Q: The target is an ImmA/IrrE family metallo-endopeptidase from Ruminococcus: MDYNICKDARIASWRCLIDCGVSELPVKPVWIAKHYGVECIDYAPLLHYGESGKVLRREDGRVQIILDPEQPETRKRITILHELGHYLLGHLDAVPLATPGDSTAWHPAEYAAEQFAISVLMPACVLWGLDIHTPVDIASVCNVSQRAARMRAERMETLYKQDRFLTHPLECQVYSQFHAFFRAAKKEKTTLSGQSGL

The starting nanobody is: EVQLVESGGGLVQPGGSLTLSCAASGFSVGDYDMAWYRQAPGKKRELVAGISLLDFIYYMDSVKGRFTISRDNAKNSVYLQMNSLRAEDTAVYYCAASEPDSPIFDYWGQGTLVTVSS

The predicted pose of the binder on its target:
């Protein structure tokens, strides 16, 4: 896998959070998609071959994300961002991402779209600002499946050990955007701590 | 220890069907990215189908509509249902697994031979 494609997905996720003015968790994927003019449509008959969703450009130029109405909310939320990732990373424009000649790598476009979705739903710098460590807390705050939260918690553990937060200007801007959210979360902890017999 | 064991390969006529199975041990298939690769003689290994740990599915264009990848967490197995087989599907098929956070497949089975011949 090309490490540059992973960096590109994280950069795109920060730009997405900034462009949409996202300032609290859980994020709202339908609103994010709408900001880019992308409509989300529950219409399972367009989904084939095990697809959980798809993004398509209509003849009139509209971009739509097709979803399965029978899927759980947490599944639909990550699916929206996965497909939006394909759109924002340019995958609909039929320019293949360079793949290594080595056939041991996951498909680059799919990997990048997944990394984008994860980074928008569960932004590491925001979880760090909340001092969140466990899958249970991640799942609750981000409104994601336990499996997605467990995966993110493992990554966060690595980042905590390395102290690898706020290392990019866009990441810093995302962090600043959540300042009021951090303050509200701190007040809630203080209120609960101070509720001795209230 | 991580192990992947493929089965279900064999000789089949064009238009026929086969189901490949991949039994995993040492990890849960629900926590890993899983894929089927194939390699025909004299050709490079190619990704046929994949299912991410978040259940996003990929197929190469030439097999889309004919092959189906699936995961059974209770049996800790991954399957490739192959329908409408063609001579060009003749290859050794490999099951592969990638740890969370890894962009590459580190674990591979021994392969199972599929021969499509009239």
């Amino acid at each position: 896998m090309d490490y540059n494609i992973c960096k590109d997905a994280r950069i795109a996720s920060w730009r997405c959070l900034i462009d949409c003015g996202v300032s609290e968790l859980p994020v709202k994927p339908v609103w994010i998609a709408k900001h880019y003019g992308v409509e989300c449509i529950d219409y399972a008959p367009l989904l084939h071959y095990g697809e959980s969703g798809k993004v398509l450009r209509r003849e009139d130029g509209r971009v739509q994300i097709i979803l399965d109405p029978e899927q759980p909310e947490t599944r639909k939320r990550i699916t929206i961002l996965h497909e939006l990732g394909h759109y924002l990373l340019g995958h609909l424009d039929a320019v293949p991402l360079a793949t290594p000649g080595d056939s041991t790598a996951w498909h680059p476009a799919e990997y990048a779209a997944e990394q984008f979705a994860i980074s928008v739903l569960m932004p590491a710098c925001v979880l760090w600002g909340l001092d969140i460590h466990t899958p249970v807390d991640i799942a609750s705050v981000c409104n994601v499946s336990q499996r997605a939260a467990r995966m993110r918690a493992e990554r966060m553990e690595t980042l905590y050990k390395q102290d690898r937060f706020l290392t990019h200007p866009l990441e810093c801007q995302v962090y600043s955007q959540f300042h009021a959210f951090f303050r509200a979360a701190k007040k809630e902890k203080t209120t609960l701590s101070g509720q001795s017999g209230l | 220890e991580v192990q992947l064991v493929e089965s279900g390969g064999g000789l089949v006529q064009p238009g026929g069907s086969l189901t490949l199975s991949c039994a995993a041990s040492g990890f849960s298939v629900g926590d890993y990215d899983m894929a089927w690769y194939r390699q025909a003689p004299g050709k490079k290994r190619e990704l046929v189908a994949g299912i991410s740990l978040l259940d996003f599915i990929y197929y190469m264009d030439s097999v889309k509509g004919r092959f189906t990848i699936s995961r059974d967490n209770a049996k800790n197995s991954v399957y490739l249902q192959m329908n409408s087989l063609r001579a060009e599907d003749t290859a050794v098929y490999y099951c592969a697994a990638s740890e969370p956070d890894s962009p590459i497949f580190d674990y591979w089975g021994q392969g199972t031979l599929v021969t499509v011949s009239s």

A: Every structure and binding effect discussed here is computed, not measured.

Q: With each chain numbered sequentially, what does the nanobody substitution F56N do?

A: It is expected to hurt badly. Phe56, in CDR2, rests against the target's helical residues Ile78, Thr79 and His82. With asparagine there is no reliable binding pose, which suggests that a small polar group cannot replace the ring.

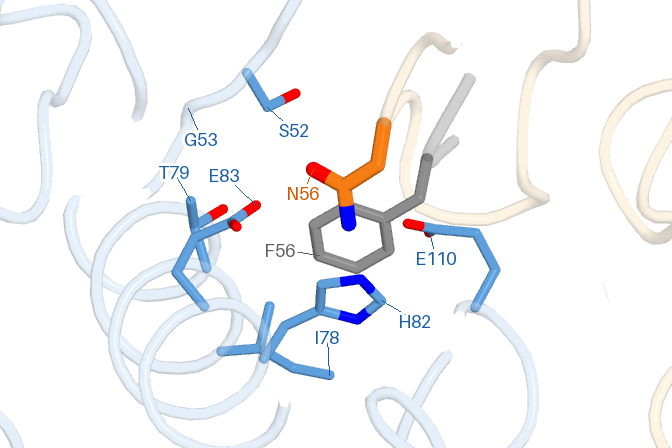
F56N near target Ile78, Thr79 and His82, with the old side chain gray, the new one orange and target residues blue. Each close-up shows one of several predicted models, with close polar atoms joined by dashes; the description keeps to bonds found in a majority of the models.

Q: What about Y59P in the same loop?

A: This is expected to hurt. Tyr59 lies against target Tyr49, whereas proline finds no lasting partner. CDR3 also loses a backbone hydrogen bond to target Trp106 and packing against Ala105, so proline may shift how the nanobody sits.

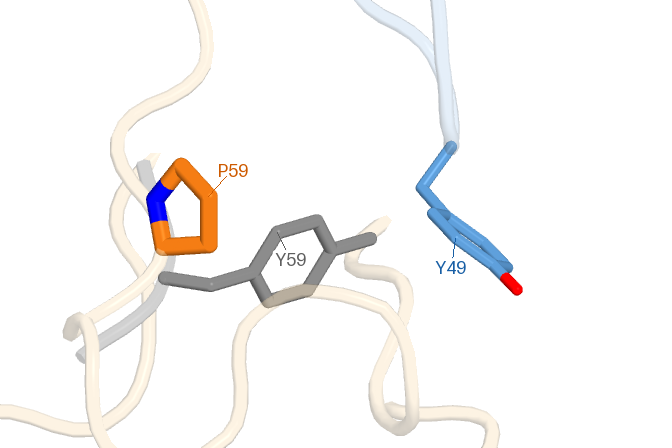
Y59P beside target Tyr49.

Q: And F105Q, in CDR3?

A: It is expected to help, and it carries forward. Glutamine keeps the backbone hydrogen bond to target Thr104 but gives up the ring's contacts with Ala105 and Trp106. In the binder's framework, Leu47 gains target Trp106 while Tyr37 loses target Ser103. These exchanges do not clearly explain the gain.

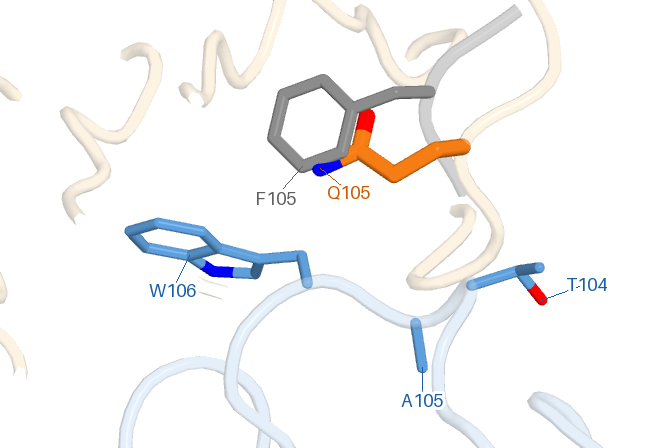
F105Q with target Thr104, Ala105 and Trp106.

Q: How does P100W fare on top of that?

A: The substitution is expected to hurt. Pro100 in CDR3 has no stable target contact, while tryptophan reaches target Ile118, Met151 and Arg155, with backbone hydrogen bonds to Tyr111 and Gln115. However, binder Gln105 loses its backbone bond to target Thr104, which bonds to binder Tyr37 instead. Fitting the large ring may displace the rest of CDR3.

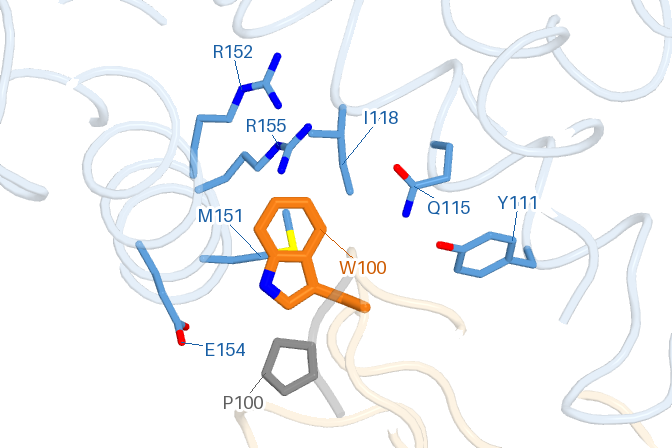
P100W among target Tyr111, Gln115, Ile118, Met151 and Arg155.

Q: What happens next door with D101E?

A: It too is expected to hurt. Both acids touch target Arg155 and hydrogen-bond through their backbone to target Tyr111. Glutamate even adds a salt bridge to that arginine, so the contacts leave the result unexplained.

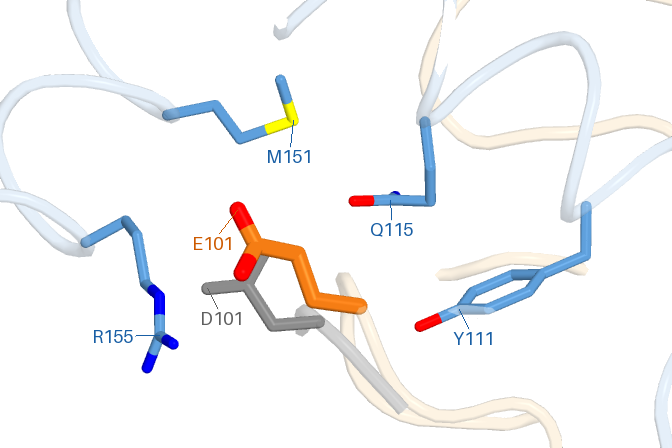
D101E near target Tyr111 and Arg155.

Q: What does Q105Y do?

A: Tyrosine is expected to hurt, so glutamine stays. The backbone bond to target Thr104 persists and the ring meets target Ala105 and Trp106, but binder Leu47 loses contact with target His107. The local gain may come at the framework's expense.

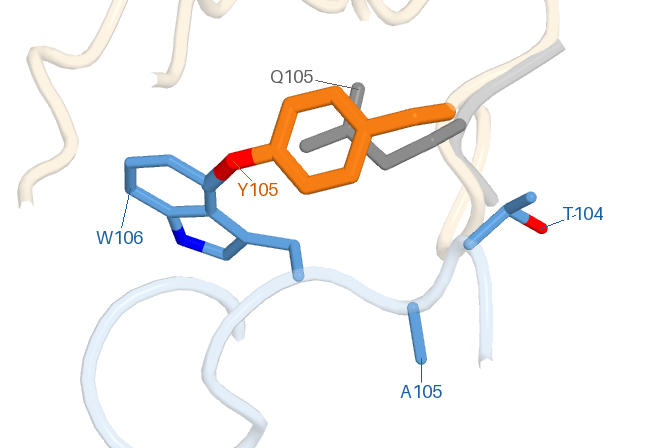
Q105Y with target Thr104, Ala105 and Trp106.

Q: How about D55K, back in CDR2?

A: This one is expected to hurt severely. Asp55 forms a salt bridge with target Arg147 and a backbone hydrogen bond to target Arg75. The lysine variant cannot be placed with confidence, plausibly because its positive charge is repelled by those arginines.

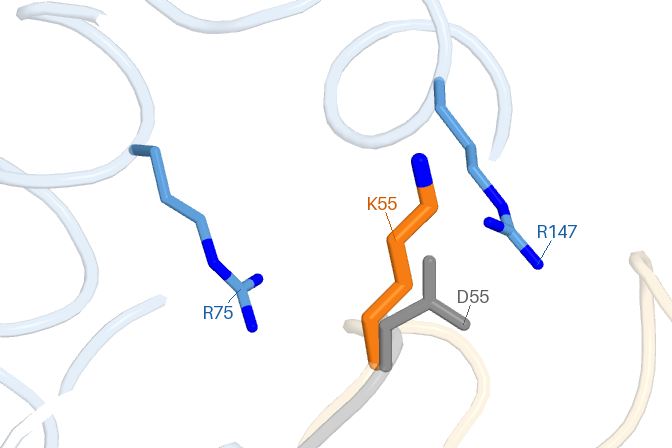
D55K laid onto the earlier design's pose, near target Arg75 and Arg147.

Q: What comes of D33I, in CDR1?

A: It is expected to help greatly, and joins F105Q in the best design so far. Asp33 sits close to target Glu114, another negative charge. Isoleucine instead nestles against target Trp106 and Tyr111, probably trading repulsion for hydrophobic packing. CDR2 gains as well: Leu54 adds a backbone hydrogen bond to target Glu114 and contact with Met151, and binder Tyr58 reaches target Trp106.

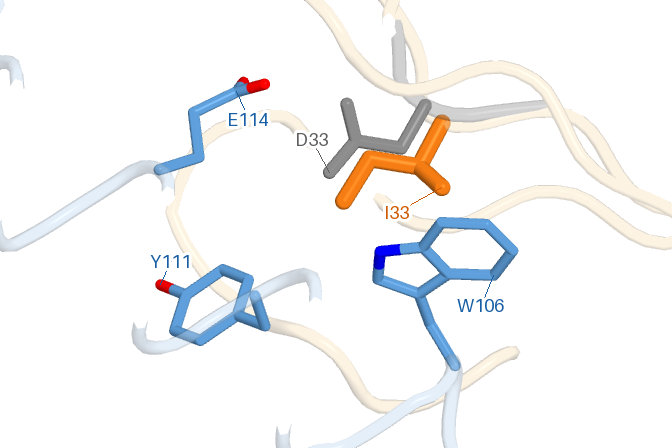
D33I among target Trp106, Tyr111 and Glu114.

Q: And L54Y on that design?

A: It is expected to help and is kept. Like leucine, this CDR2 tyrosine contacts target Ile78, Glu114, Ile118, Ala148 and Met151. Its backbone bond to target Arg75 remains, the one to Glu114 goes, and binder Asp101 picks up packing against target Arg155. The larger ring may fill this mostly hydrophobic pocket more fully.

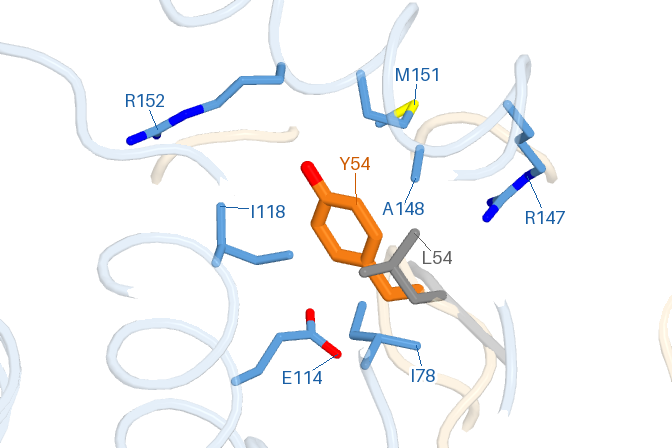
L54Y among target Ile78, Glu114, Ile118, Ala148 and Met151.

Q: What does the round with F56R show?

A: Arginine is expected to hurt a great deal. Phe56 now touches target Ser52 and Arg75 as well as Ile78, Thr79 and His82, while the variant has no dependable pose. A flexible, charged side chain seems a poor match for this patch, despite its size.

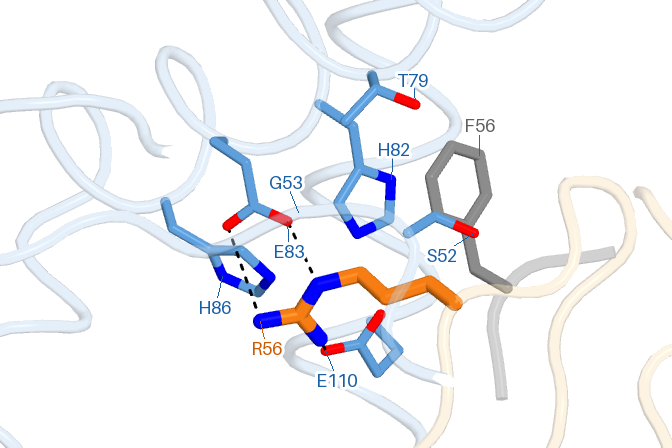
F56R near target Ser52, Thr79, His82 and Glu83.

Q: What about I104L, in CDR3?

A: It is expected to hurt. Ile104 touches target Met1, but leucine holds no consistent contact, and binder Tyr37 loses its hydrogen bond to the backbone of target Ala105. Isoleucine's branching near the backbone may help shape the loop.

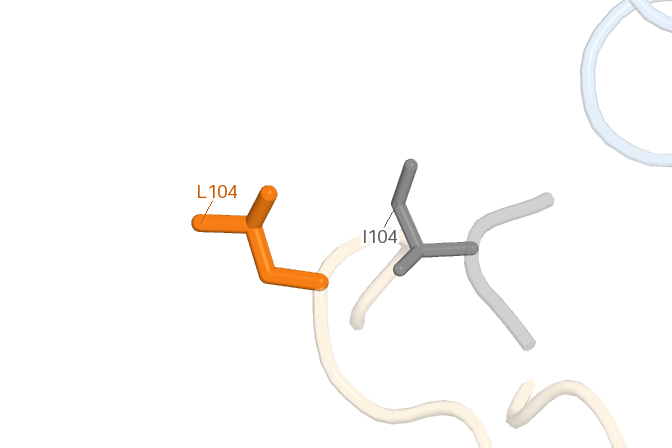
I104L, with the old binder laid onto the new pose and no target residue close enough to draw.

Q: How does F56H compare with the best design so far?

A: Histidine is expected to hurt substantially. It still touches target Ser52 and His82 and adds hydrogen bonds to His82 and Glu83, but loses Arg75, Ile78 and Thr79. Binder Tyr59 and Lys64 also leave target Tyr49, with the lysine pairing with target Glu51. The new polar bonds apparently cannot repay the lost packing.

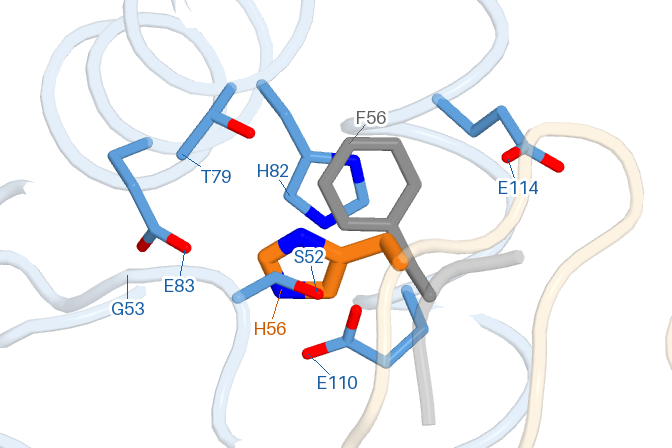
F56H near target Ser52, Thr79, His82 and Glu83.

Q: What if Q105F restores the starting residue there?

A: That is expected to make little difference, so Gln105 stays. Both residues bond to the backbone of target Thr104 and lie against Thr104 and Ala105. Target Trp106 gains contact with binder Phe105 and Ser52 but loses binder Ala35. Glutamine's earlier advantage seems to depend on context, since it fades with D33I+L54Y present.

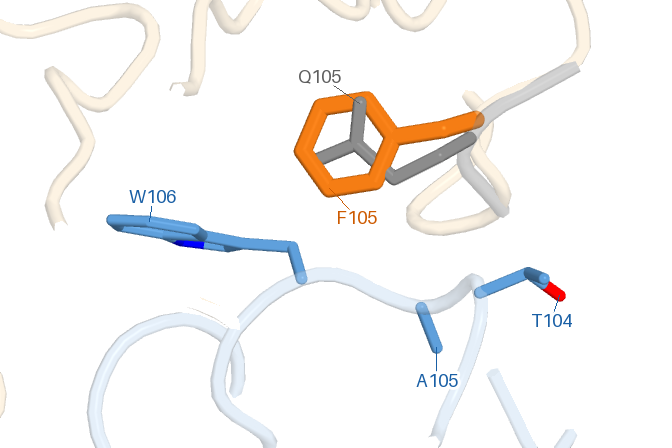
Q105F with target Thr104, Ala105 and Trp106.

Q: And F56Q?

A: It is expected to hurt heavily. Of the ring's partners, glutamine retains only target His82. As with histidine, binder Tyr59 and Lys64 leave target Tyr49, and the lysine forms a salt bridge with target Glu51. Binder Ile33 also loses target Tyr111, suggesting that Phe56 helps seat the wider interface.

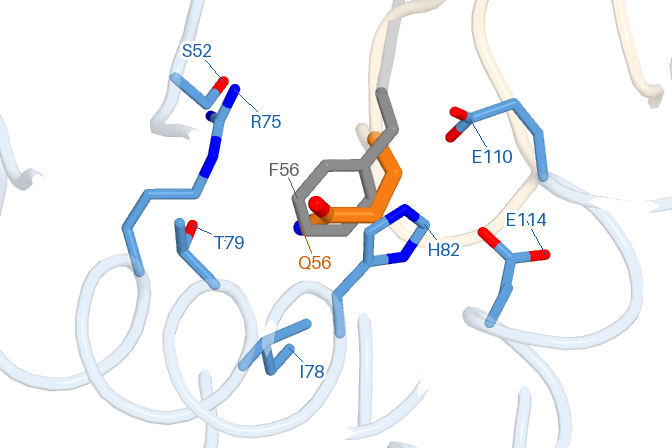
F56Q among target Ser52, Arg75, Ile78, Thr79 and His82.

Q: What does G50L do in the nanobody's CDR2?

A: Leucine is expected to hurt sharply. Binder Gly50 only grazes target Trp106. Leucine makes no persistent contact, and binder Ala35, Leu47 and Tyr58 all lose that tryptophan. Glycine probably leaves the space its ring needs.

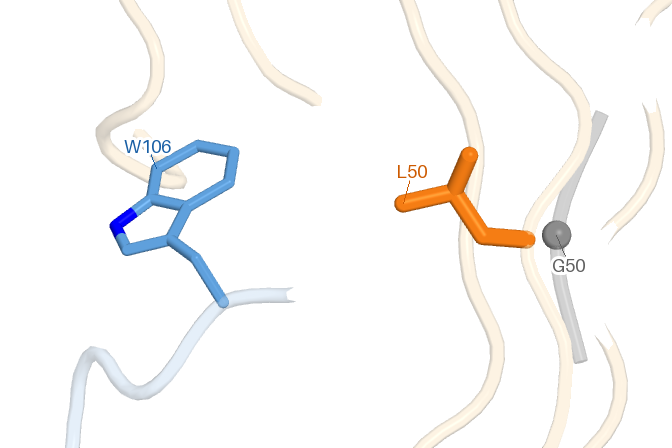
G50L beside target Trp106.

Q: Which design is best overall?

A: The one carrying D33I+L54Y+F105Q, a combination expected to help greatly relative to the start, with a confidently modelled interface. Its sequence is: EVQLVESGGGLVQPGGSLTLSCAASGFSVGDYIMAWYRQAPGKKRELVAGISLYDFIYYMDSVKGRFTISRDNAKNSVYLQMNSLRAEDTAVYYCAASEPDSPIQDYWGQGTLVTVSS

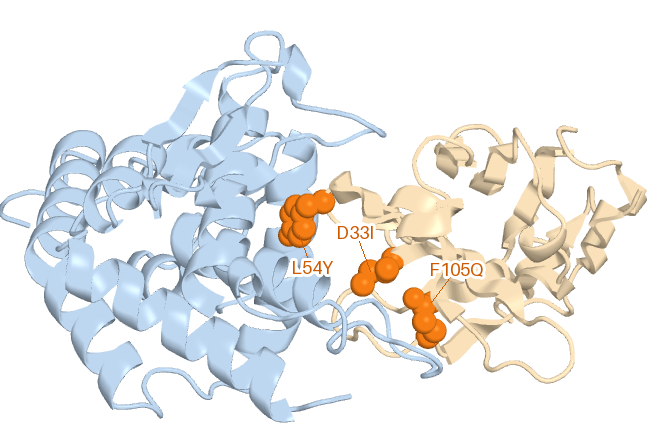
The whole final complex, with the target pale blue, the binder pale orange and the D33I+L54Y+F105Q side chains as orange spheres.

Q: So what does this target want from a binder?

A: The predictions favor aromatic CDR2 residues against the target's helices: Phe56 on target Ile78, Thr79 and His82, and binder Tyr54 in the pocket around target Ile118, Ala148 and Met151. Between those rings, they favor keeping Asp55 paired with target Arg147.

Around target Trp106, they favor a hydrophobic Ile33 and the room left by Gly50 on the binder. They also favor retaining binder Tyr59, Pro100, Asp101 and Ile104. Position 105 bonds through its backbone and accepts glutamine or phenylalanine in the final design, though tyrosine fares worse in an earlier one.

They argue against polar or charged replacements at binder position 56, a positive charge at 55, an acid at 33 and bulk at 50. Extra contacts alone do not ensure better predicted binding, especially when existing packing or backbone bonds are lost.